Student: The target is a toxin, with this sequence: MQNKEMIGGQPHGRPCFYAFEDPQTHLIWLIPFSSRIKKFHDIANKKIAKRGYCNTILFGEVLGHEKAFLIQNMCPITPKYLDTQYTNNGVVVKIDGAFESKLIQCAKQVLALTRQGQKLIFPDVLAIECALLAQMQPPKK
The starting nanobody, numbered sequentially along its chain, is: EVQLVESGGGLVQAGESLRLSCAASGSISGYDYIGWYRQPPGKQREGVAAIVGNILPQYAESVKGRFAISKANAKNTVYLQMNSLRPEDTAVYYCKVELNLKEYWGQGTQVTVSS

Folding the sequences together gives this model.
Amino acid sequence: MQNKEMIGGQPHGRPCFYAFEDPQTHLIWLIPFSSRIKKFHDIANKKIAKRGYCNTILFGEVLGHEKAFLIQNMCPITPKYLDTQYTNNGVVVKIDGAFESKLIQCAKQVLALTRQGQKLIFPDVLAIECALLAQMQPPKK
Amino acid sequence: EVQLVESGGGLVQAGESLRLSCAASGSISGYDYIGWYRQPPGKQREGVAAIVGNILPQYAESVKGRFAISKANAKNTVYLQMNSLRPEDTAVYYCKVELNLKEYWGQGTQVTVSS
């Protein structure tokens, strides 16, 4: 099996798109993307056939190559983590502006539906968000 | 409470086109999801087309390139343009919305495609 997870020149980092900063929490939401296009097209098509839609996997280009943007694996980080870990391990990915707008709008909707109780994101991002907010606020008790 | 009314079905010959409409009682920009489904004779209901994130059309593989979903927010109406119709597209077509973890379905409109 060939390993094709190297993007941005980093052999170990998982490639992610910086999607948006939450204005309430100031956390930054990242969306990983993958070159395993056949796998993720098969998954998305099965979801569309069964449920009628797939709002957790979108497809777009990075540097002229199709990638699967995995909203189902999006995760929040602190801005401090971005400055120290992400810049050391990879380059911020730029994508087409029209696709970027659609990706961000879909990701924000998926997060809102997750807050309403839908299970759309594999990591428990609400628990992670809570833990990160506690780290950003020193305890007083 | 959401009410949905489909219209535009009928009998057509293979290769012809139809346009289905789904009129919603509420603002369609406020729904979490809106899409089209169909139930062919003797088969289970299946997804046809949807608008994801209020912006991104998606289609079942069997209809890609032939069907187009669109919406007119000002008219609270979602459309399904069906081109190059085939006999296997014969079905009752339904629109569905999702809002606040609840599903709402229309009563359906019959599409029959003769060879």

Tutor: Every structure and binding outcome here comes from computational prediction rather than measurement.

Student: What does Gly53Met do to the nanobody?

Tutor: It is predicted to diminish binding. In the binder's CDR2, the Gly53 backbone hydrogen-bonds to target Gln105 and Gln109. Methionine rests against target Cys106 and Gln109 but loses both bonds, and binder Asp32 loses its own backbone bond to Gln109. The long side chain probably holds the loop off this helix. The starting design remains the incumbent, our best so far.

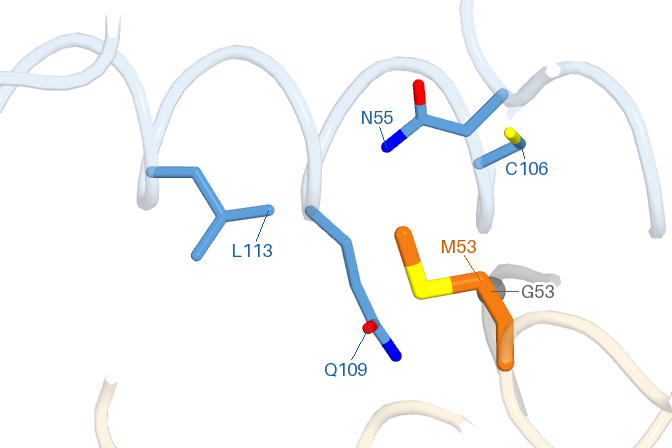
Gly53Met near target Asn55, Cys106, Gln109 and Leu113, with the old side chain gray, the new one orange and target residues blue. Each close-up shows one of several predicted models, with close polar atoms joined by dashes; the discussion ignores those that don't recur across predictions.

Student: And Ile55Met+Tyr59Pro?

Tutor: This mutant is a far poorer predicted binder. In CDR2, Ile55 lies against target Lys102 and Gln105, while Tyr59 grazes target Ile48. The mutant has no reliable modelled placement, so its contacts cannot be read. Proline may distort the backbone, but either mutation could be responsible.

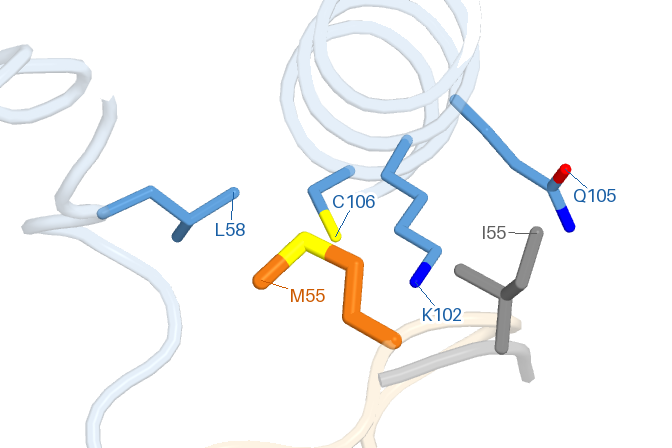
Ile55Met, laid onto the earlier design's pose, with target Leu58, Lys102, Gln105 and Cys106.

Student: What about Gly53Ala?

Tutor: That is predicted to boost binding. Alanine keeps both of glycine's backbone hydrogen bonds and adds contact with target Gln105, Cys106 and Gln109. Binder Leu56 now reaches Cys106, and binder Gly47 gains a backbone bond with target Ala49. A methyl group seems to fill a small gap without displacing the loop. This becomes the incumbent.

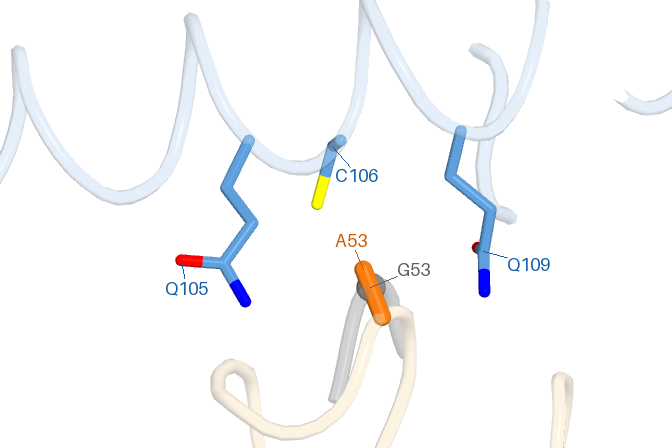
Gly53Ala with target Gln105, Cys106 and Gln109.

Student: How does Asn54Tyr fare on that background?

Tutor: It is predicted to be highly damaging. The asparagine only brushes target Gln105, and the tyrosine only brushes Gln109. However, binder Ala53 loses its packing against Gln109, and Leu56 loses Cys106. Asn54 may help shape CDR2, since its own contacts explain little.

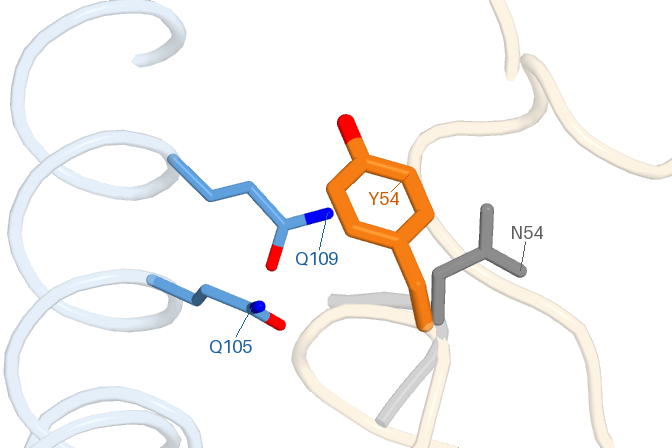
Asn54Tyr with target Gln105 and Gln109.

Student: What happens with Tyr33Met+Ala53Tyr?

Tutor: Predicted binding diminishes. Methionine in CDR1 touches target Tyr53, as Tyr33 did. The binder's new tyrosine hydrogen-bonds to target Asn55, but the backbone bonds from positions 53 and 32 to the target's glutamines disappear. Crowding by the ring is plausible, though the two mutations are not separated.

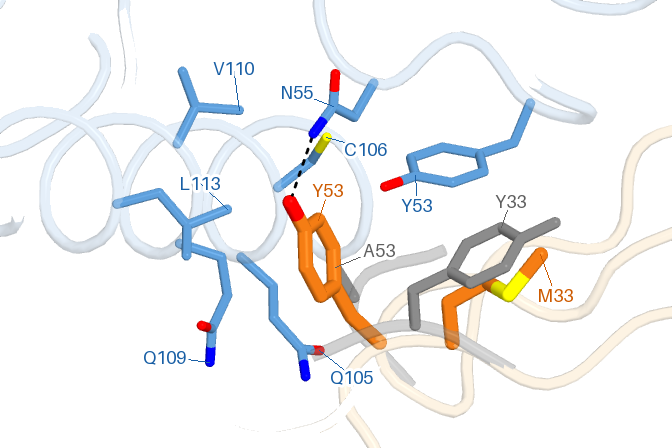
Tyr33Met+Ala53Tyr with target Tyr53, Asn55, Gln105, Cys106, Gln109, Val110 and Leu113.

Student: And Ile55Ala?

Tutor: It is predicted to be deleterious. Isoleucine spans target Lys102 and Gln105, whereas alanine reaches only Lys102. Binder Ala53 and Leu56 also lose packing against the helix, which suggests that isoleucine's bulk helps seat its neighbours.

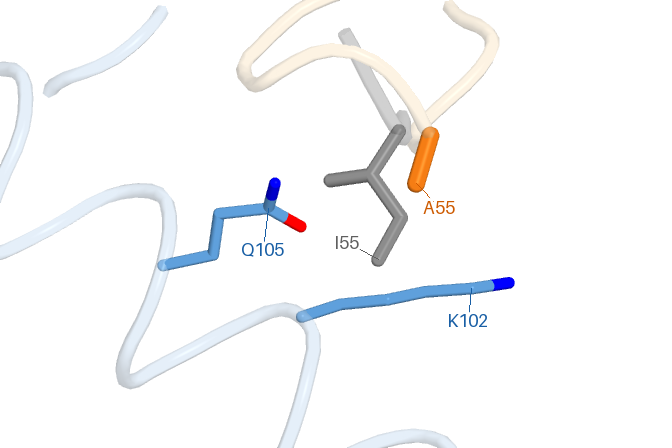
Ile55Ala with target Lys102 and Gln105.

Student: How about Ala50Gly+Ala53Pro?

Tutor: The pair is predicted to diminish binding sharply. Position 50 in CDR2 hardly meets the target either way. Proline loses alanine's backbone bonds and merely grazes target Gln109, while binder Asp32, Val52 and Ile55 all shed contacts. Proline has no backbone NH to donate and restricts the loop's shape, so it is the likelier cause, although glycine may contribute.

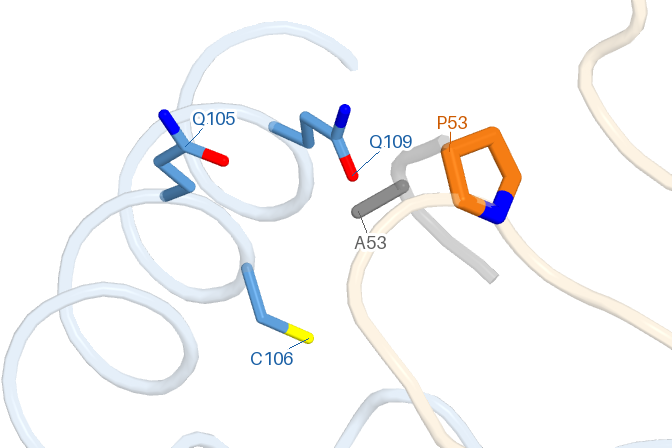
Ala53Pro with target Gln105, Cys106 and Gln109.

Student: What comes of Gly30Ser+Tyr33Val?

Tutor: This is a better predicted binder, and both CDR1 mutations pass into the new incumbent. Position 30 has no steady target contact before or after. Valine keeps the contact Tyr33 made with target Tyr53, and binder Ile55 gains target Ser101. A compact side chain might let the surfaces settle together, but neither mutation can be credited alone.

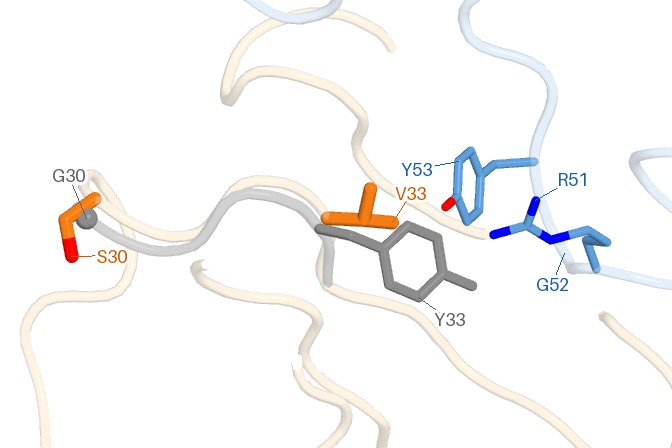
Gly30Ser+Tyr33Val with target Arg51, Gly52 and Tyr53.

Student: Where does Ile55Phe land?

Tutor: It is a poorer predicted binder than the incumbent. The ring keeps target Lys102 and Gln105 but loses Ser101. Binder Ala53 also loses its backbone bond to Gln105 and its packing against Gln105 and Cys106. A bulky aromatic here apparently pries the neighbouring stretch away.

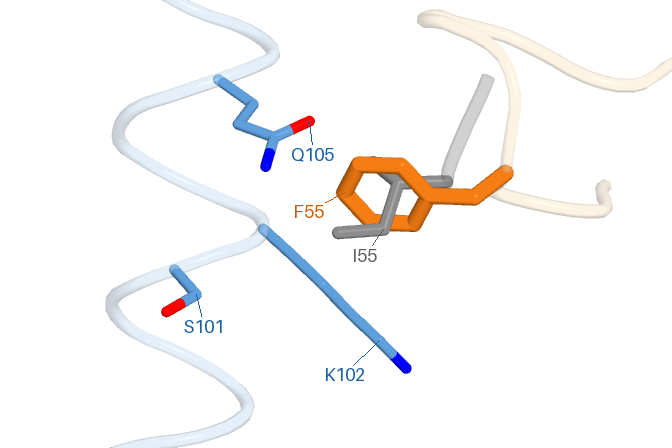
Ile55Phe with target Ser101, Lys102 and Gln105.

Student: And Tyr31Met?

Tutor: It is predicted to be neutral. Neither side chain at this CDR1 position makes steady contact with the target, so the incumbent stays.

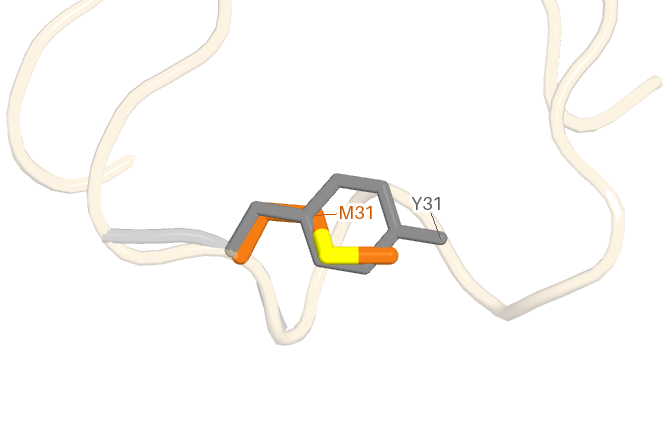
Tyr31Met, with no target residue close enough to be drawn.

Student: What does Val52Tyr+Tyr59Met do?

Tutor: It is predicted to be damaging. Val52 in CDR2 sits against target Tyr53 and Asn55. Tyrosine keeps both, hydrogen-bonds to Asn55 and extends to target Cys106, Gln109 and Leu113, while position 59 still only skims target Ile48. Yet binder Asp32 and Ala53 lose their backbone bonds. The extra contacts seem not to repay that loss, though methionine's share is unknown.

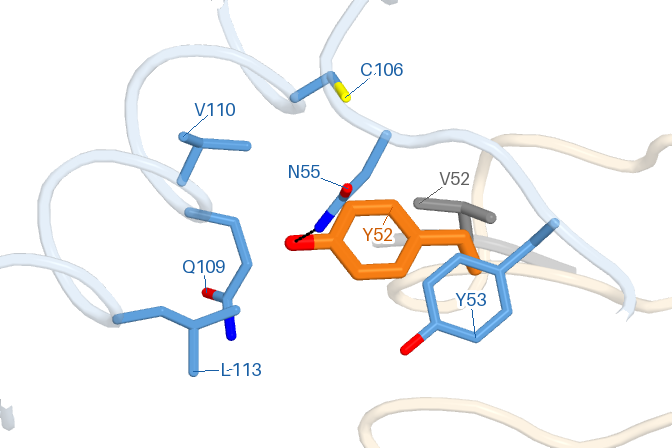
Val52Tyr with target Tyr53, Asn55, Cys106, Gln109, Val110 and Leu113.

Student: How about Ile55Val+Lys102Asn?

Tutor: The combination is predicted to be tolerated, with no gain to carry forward. Valine gives up target Ser101 but keeps target Lys102 and Gln105, perhaps because it shares isoleucine's branched shape. The binder's own position 102, in CDR3, has no steady target contact with either residue.

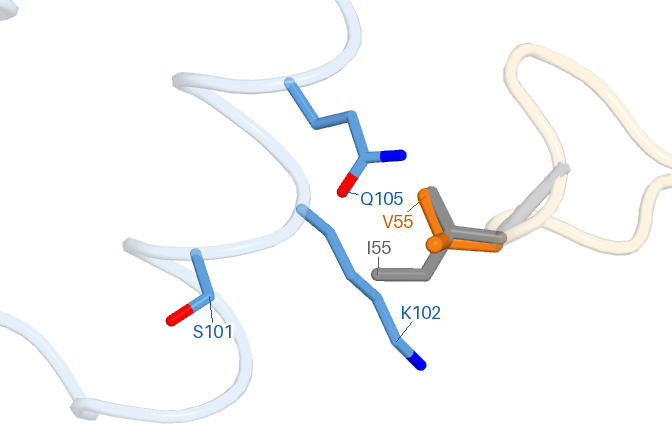
Ile55Val with target Ser101, Lys102 and Gln105.

Student: What about Asn100Gly?

Tutor: Predicted binding is essentially unchanged. Asn100 in CDR3 lightly touches target Gln116, whereas glycine forms a backbone hydrogen bond to target Gln118. Added flexibility might offset the new bond, but the contacts do not settle that.

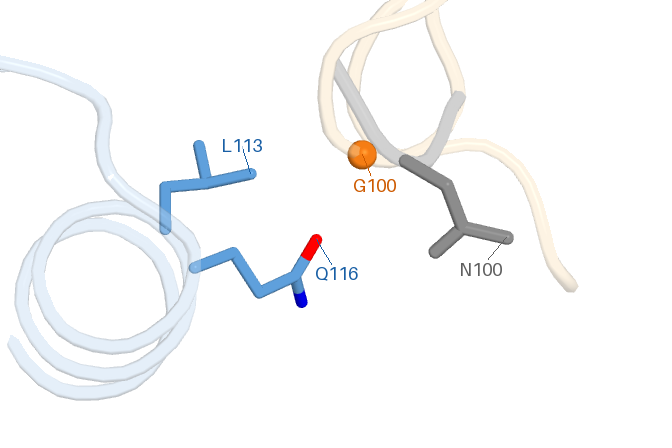
Asn100Gly with target Leu113 and Gln116.

Student: And Tyr31Met+Asn100Gly together?

Tutor: They are predicted to be neutral, as each is alone. Position 31 stays out of contact, and glycine again bonds to target Gln118. Binder Leu101 loses target Gln116 at no evident cost.

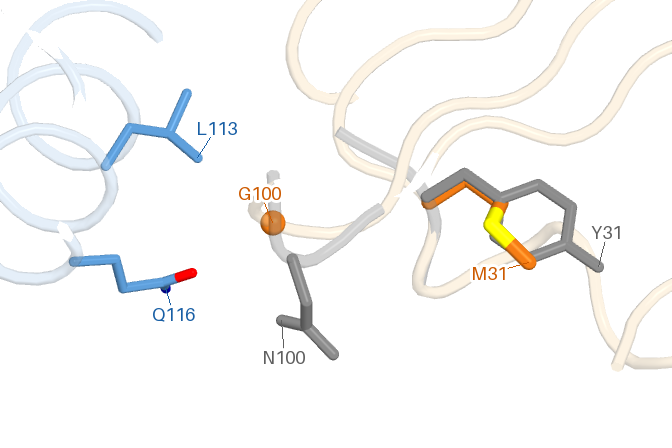
Tyr31Met+Asn100Gly with target Leu113 and Gln116.

Student: What happens with Ile34Val+Asn100Gly?

Tutor: This too is predicted to be tolerated without benefit. Position 34 in CDR1 makes no steady target contact as isoleucine or valine, and the glycine bond to target Gln118 recurs. The incumbent keeps Ile34 and Asn100.

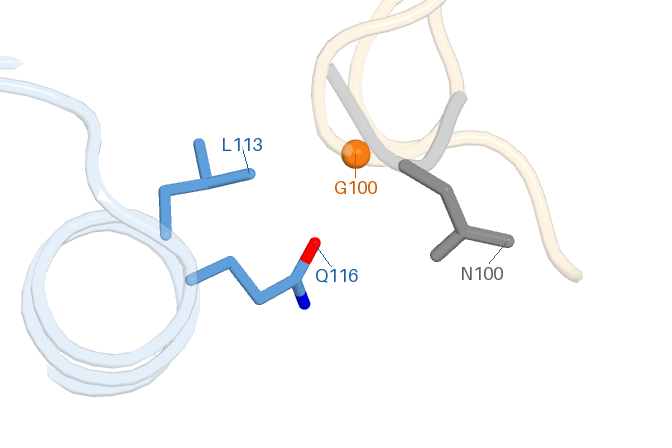
Asn100Gly with target Leu113 and Gln116.

Student: How does Asn54Thr+Glu98Arg fare?

Tutor: It is predicted to be strongly deleterious. In the incumbent's CDR3, Glu98 forms a salt bridge with target Arg51 and both hydrogen-bonds to and lies against target Tyr53. Arginine keeps only the hydrogen bond and brings a positive charge near Arg51. Threonine, like asparagine, just brushes target Gln105, while binder Asp32, Ala53 and Ile55 lose contacts with that helix. Charge reversal is a likely cause, but position 54 is sensitive too.

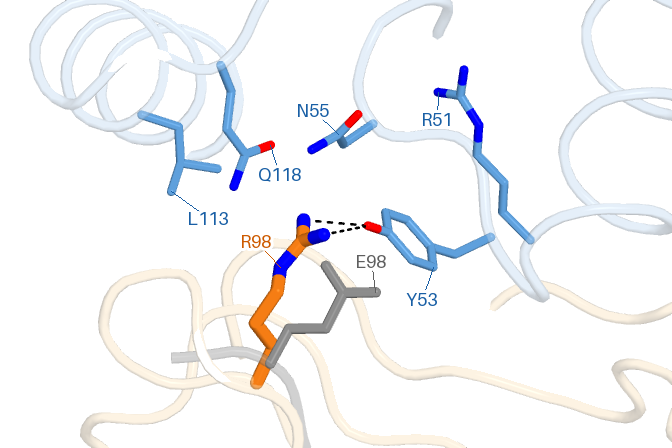
Glu98Arg with target Arg51, Tyr53, Asn55, Leu113 and Gln118.

Student: And Asp32Ser+Ala53Ile?

Tutor: That makes a poorer predicted binder. Serine in CDR1 loses the backbone bond Asp32 made to target Gln109. Isoleucine touches the same target residues as alanine but loses the backbone bond to Gln105, and binder Ile55 and Leu56 shed contacts. This fits crowding at position 53, though serine may share the blame.

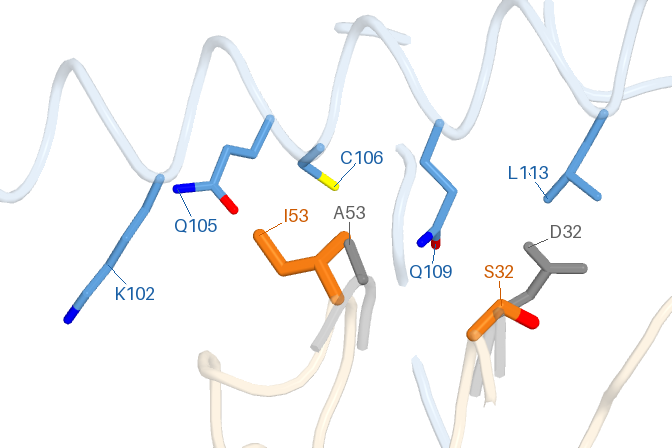
Asp32Ser+Ala53Ile with target Lys102, Gln105, Cys106, Gln109 and Leu113.

Student: What does Ile55Tyr+Glu98Met do?

Tutor: It is predicted to diminish binding greatly. Tyrosine, like phenylalanine, keeps target Lys102 and Gln105 but loses Ser101, and binder Ala53 and Leu56 lose some packing. Uncharged methionine forfeits the salt bridge to target Arg51 and the hydrogen bond to target Tyr53, leaving only glancing contacts. Both mutations probably contribute.

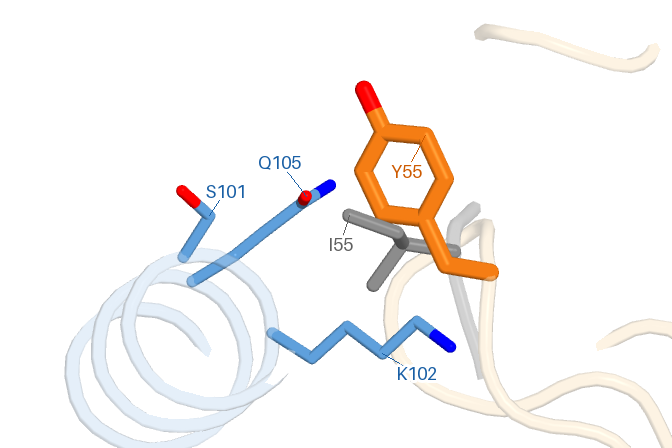
Ile55Tyr with target Ser101, Lys102 and Gln105.

Student: Which design comes out best overall?

Tutor: The incumbent carrying Gly30Ser+Tyr33Val+Gly53Ala, a far better predicted binder than the start, with a confidently modelled interface: EVQLVESGGGLVQAGESLRLSCAASGSISSYDVIGWYRQPPGKQREGVAAIVANILPQYAESVKGRFAISKANAKNTVYLQMNSLRPEDTAVYYCKVELNLKEYWGQGTQVTVSS

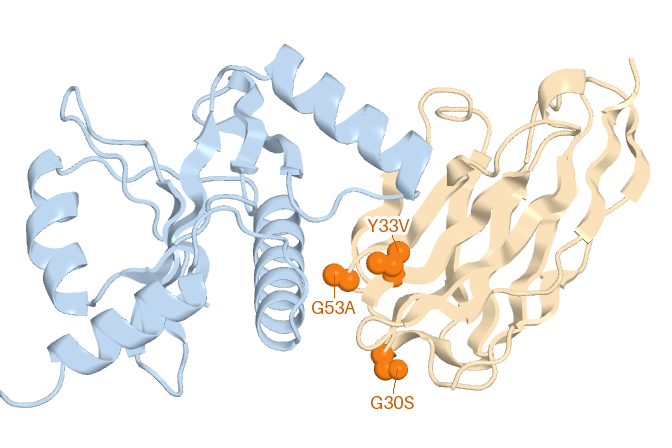
The whole final complex, with the target pale blue, the binder pale orange and side chains that differ from the start as orange spheres.

Student: So what does this target want from a binder?

Tutor: The predictions favor a close fit against the target helix bearing Gln105 and Gln109, held by backbone hydrogen bonds from binder Asp32 and Ala53. Alanine suits position 53 best among the residues tried. Position 55 favors a branched aliphatic side chain, isoleucine or apparently valine, and Asn54 is best retained despite its slight contact.

Around the target loop bearing Tyr53, they favor compact valines at binder positions 33 and 52 and an acidic Glu98 facing target Arg51, although that evidence comes from paired mutations. Binder Tyr37, Gly47, Leu56, Gln58, Glu61 and Leu101 also contribute contacts, but alternatives there are untested. Positions 31, 34, 100 and 102 tolerate the substitutions tried.

The predictions argue against aromatic rings at binder positions 52 through 55, anything bulkier than alanine at 53, shrinking 55 to alanine, proline in CDR2 and removing the negative charge at 98. Above all, they disfavor buying new side-chain contacts at the expense of the backbone bonds to the helix.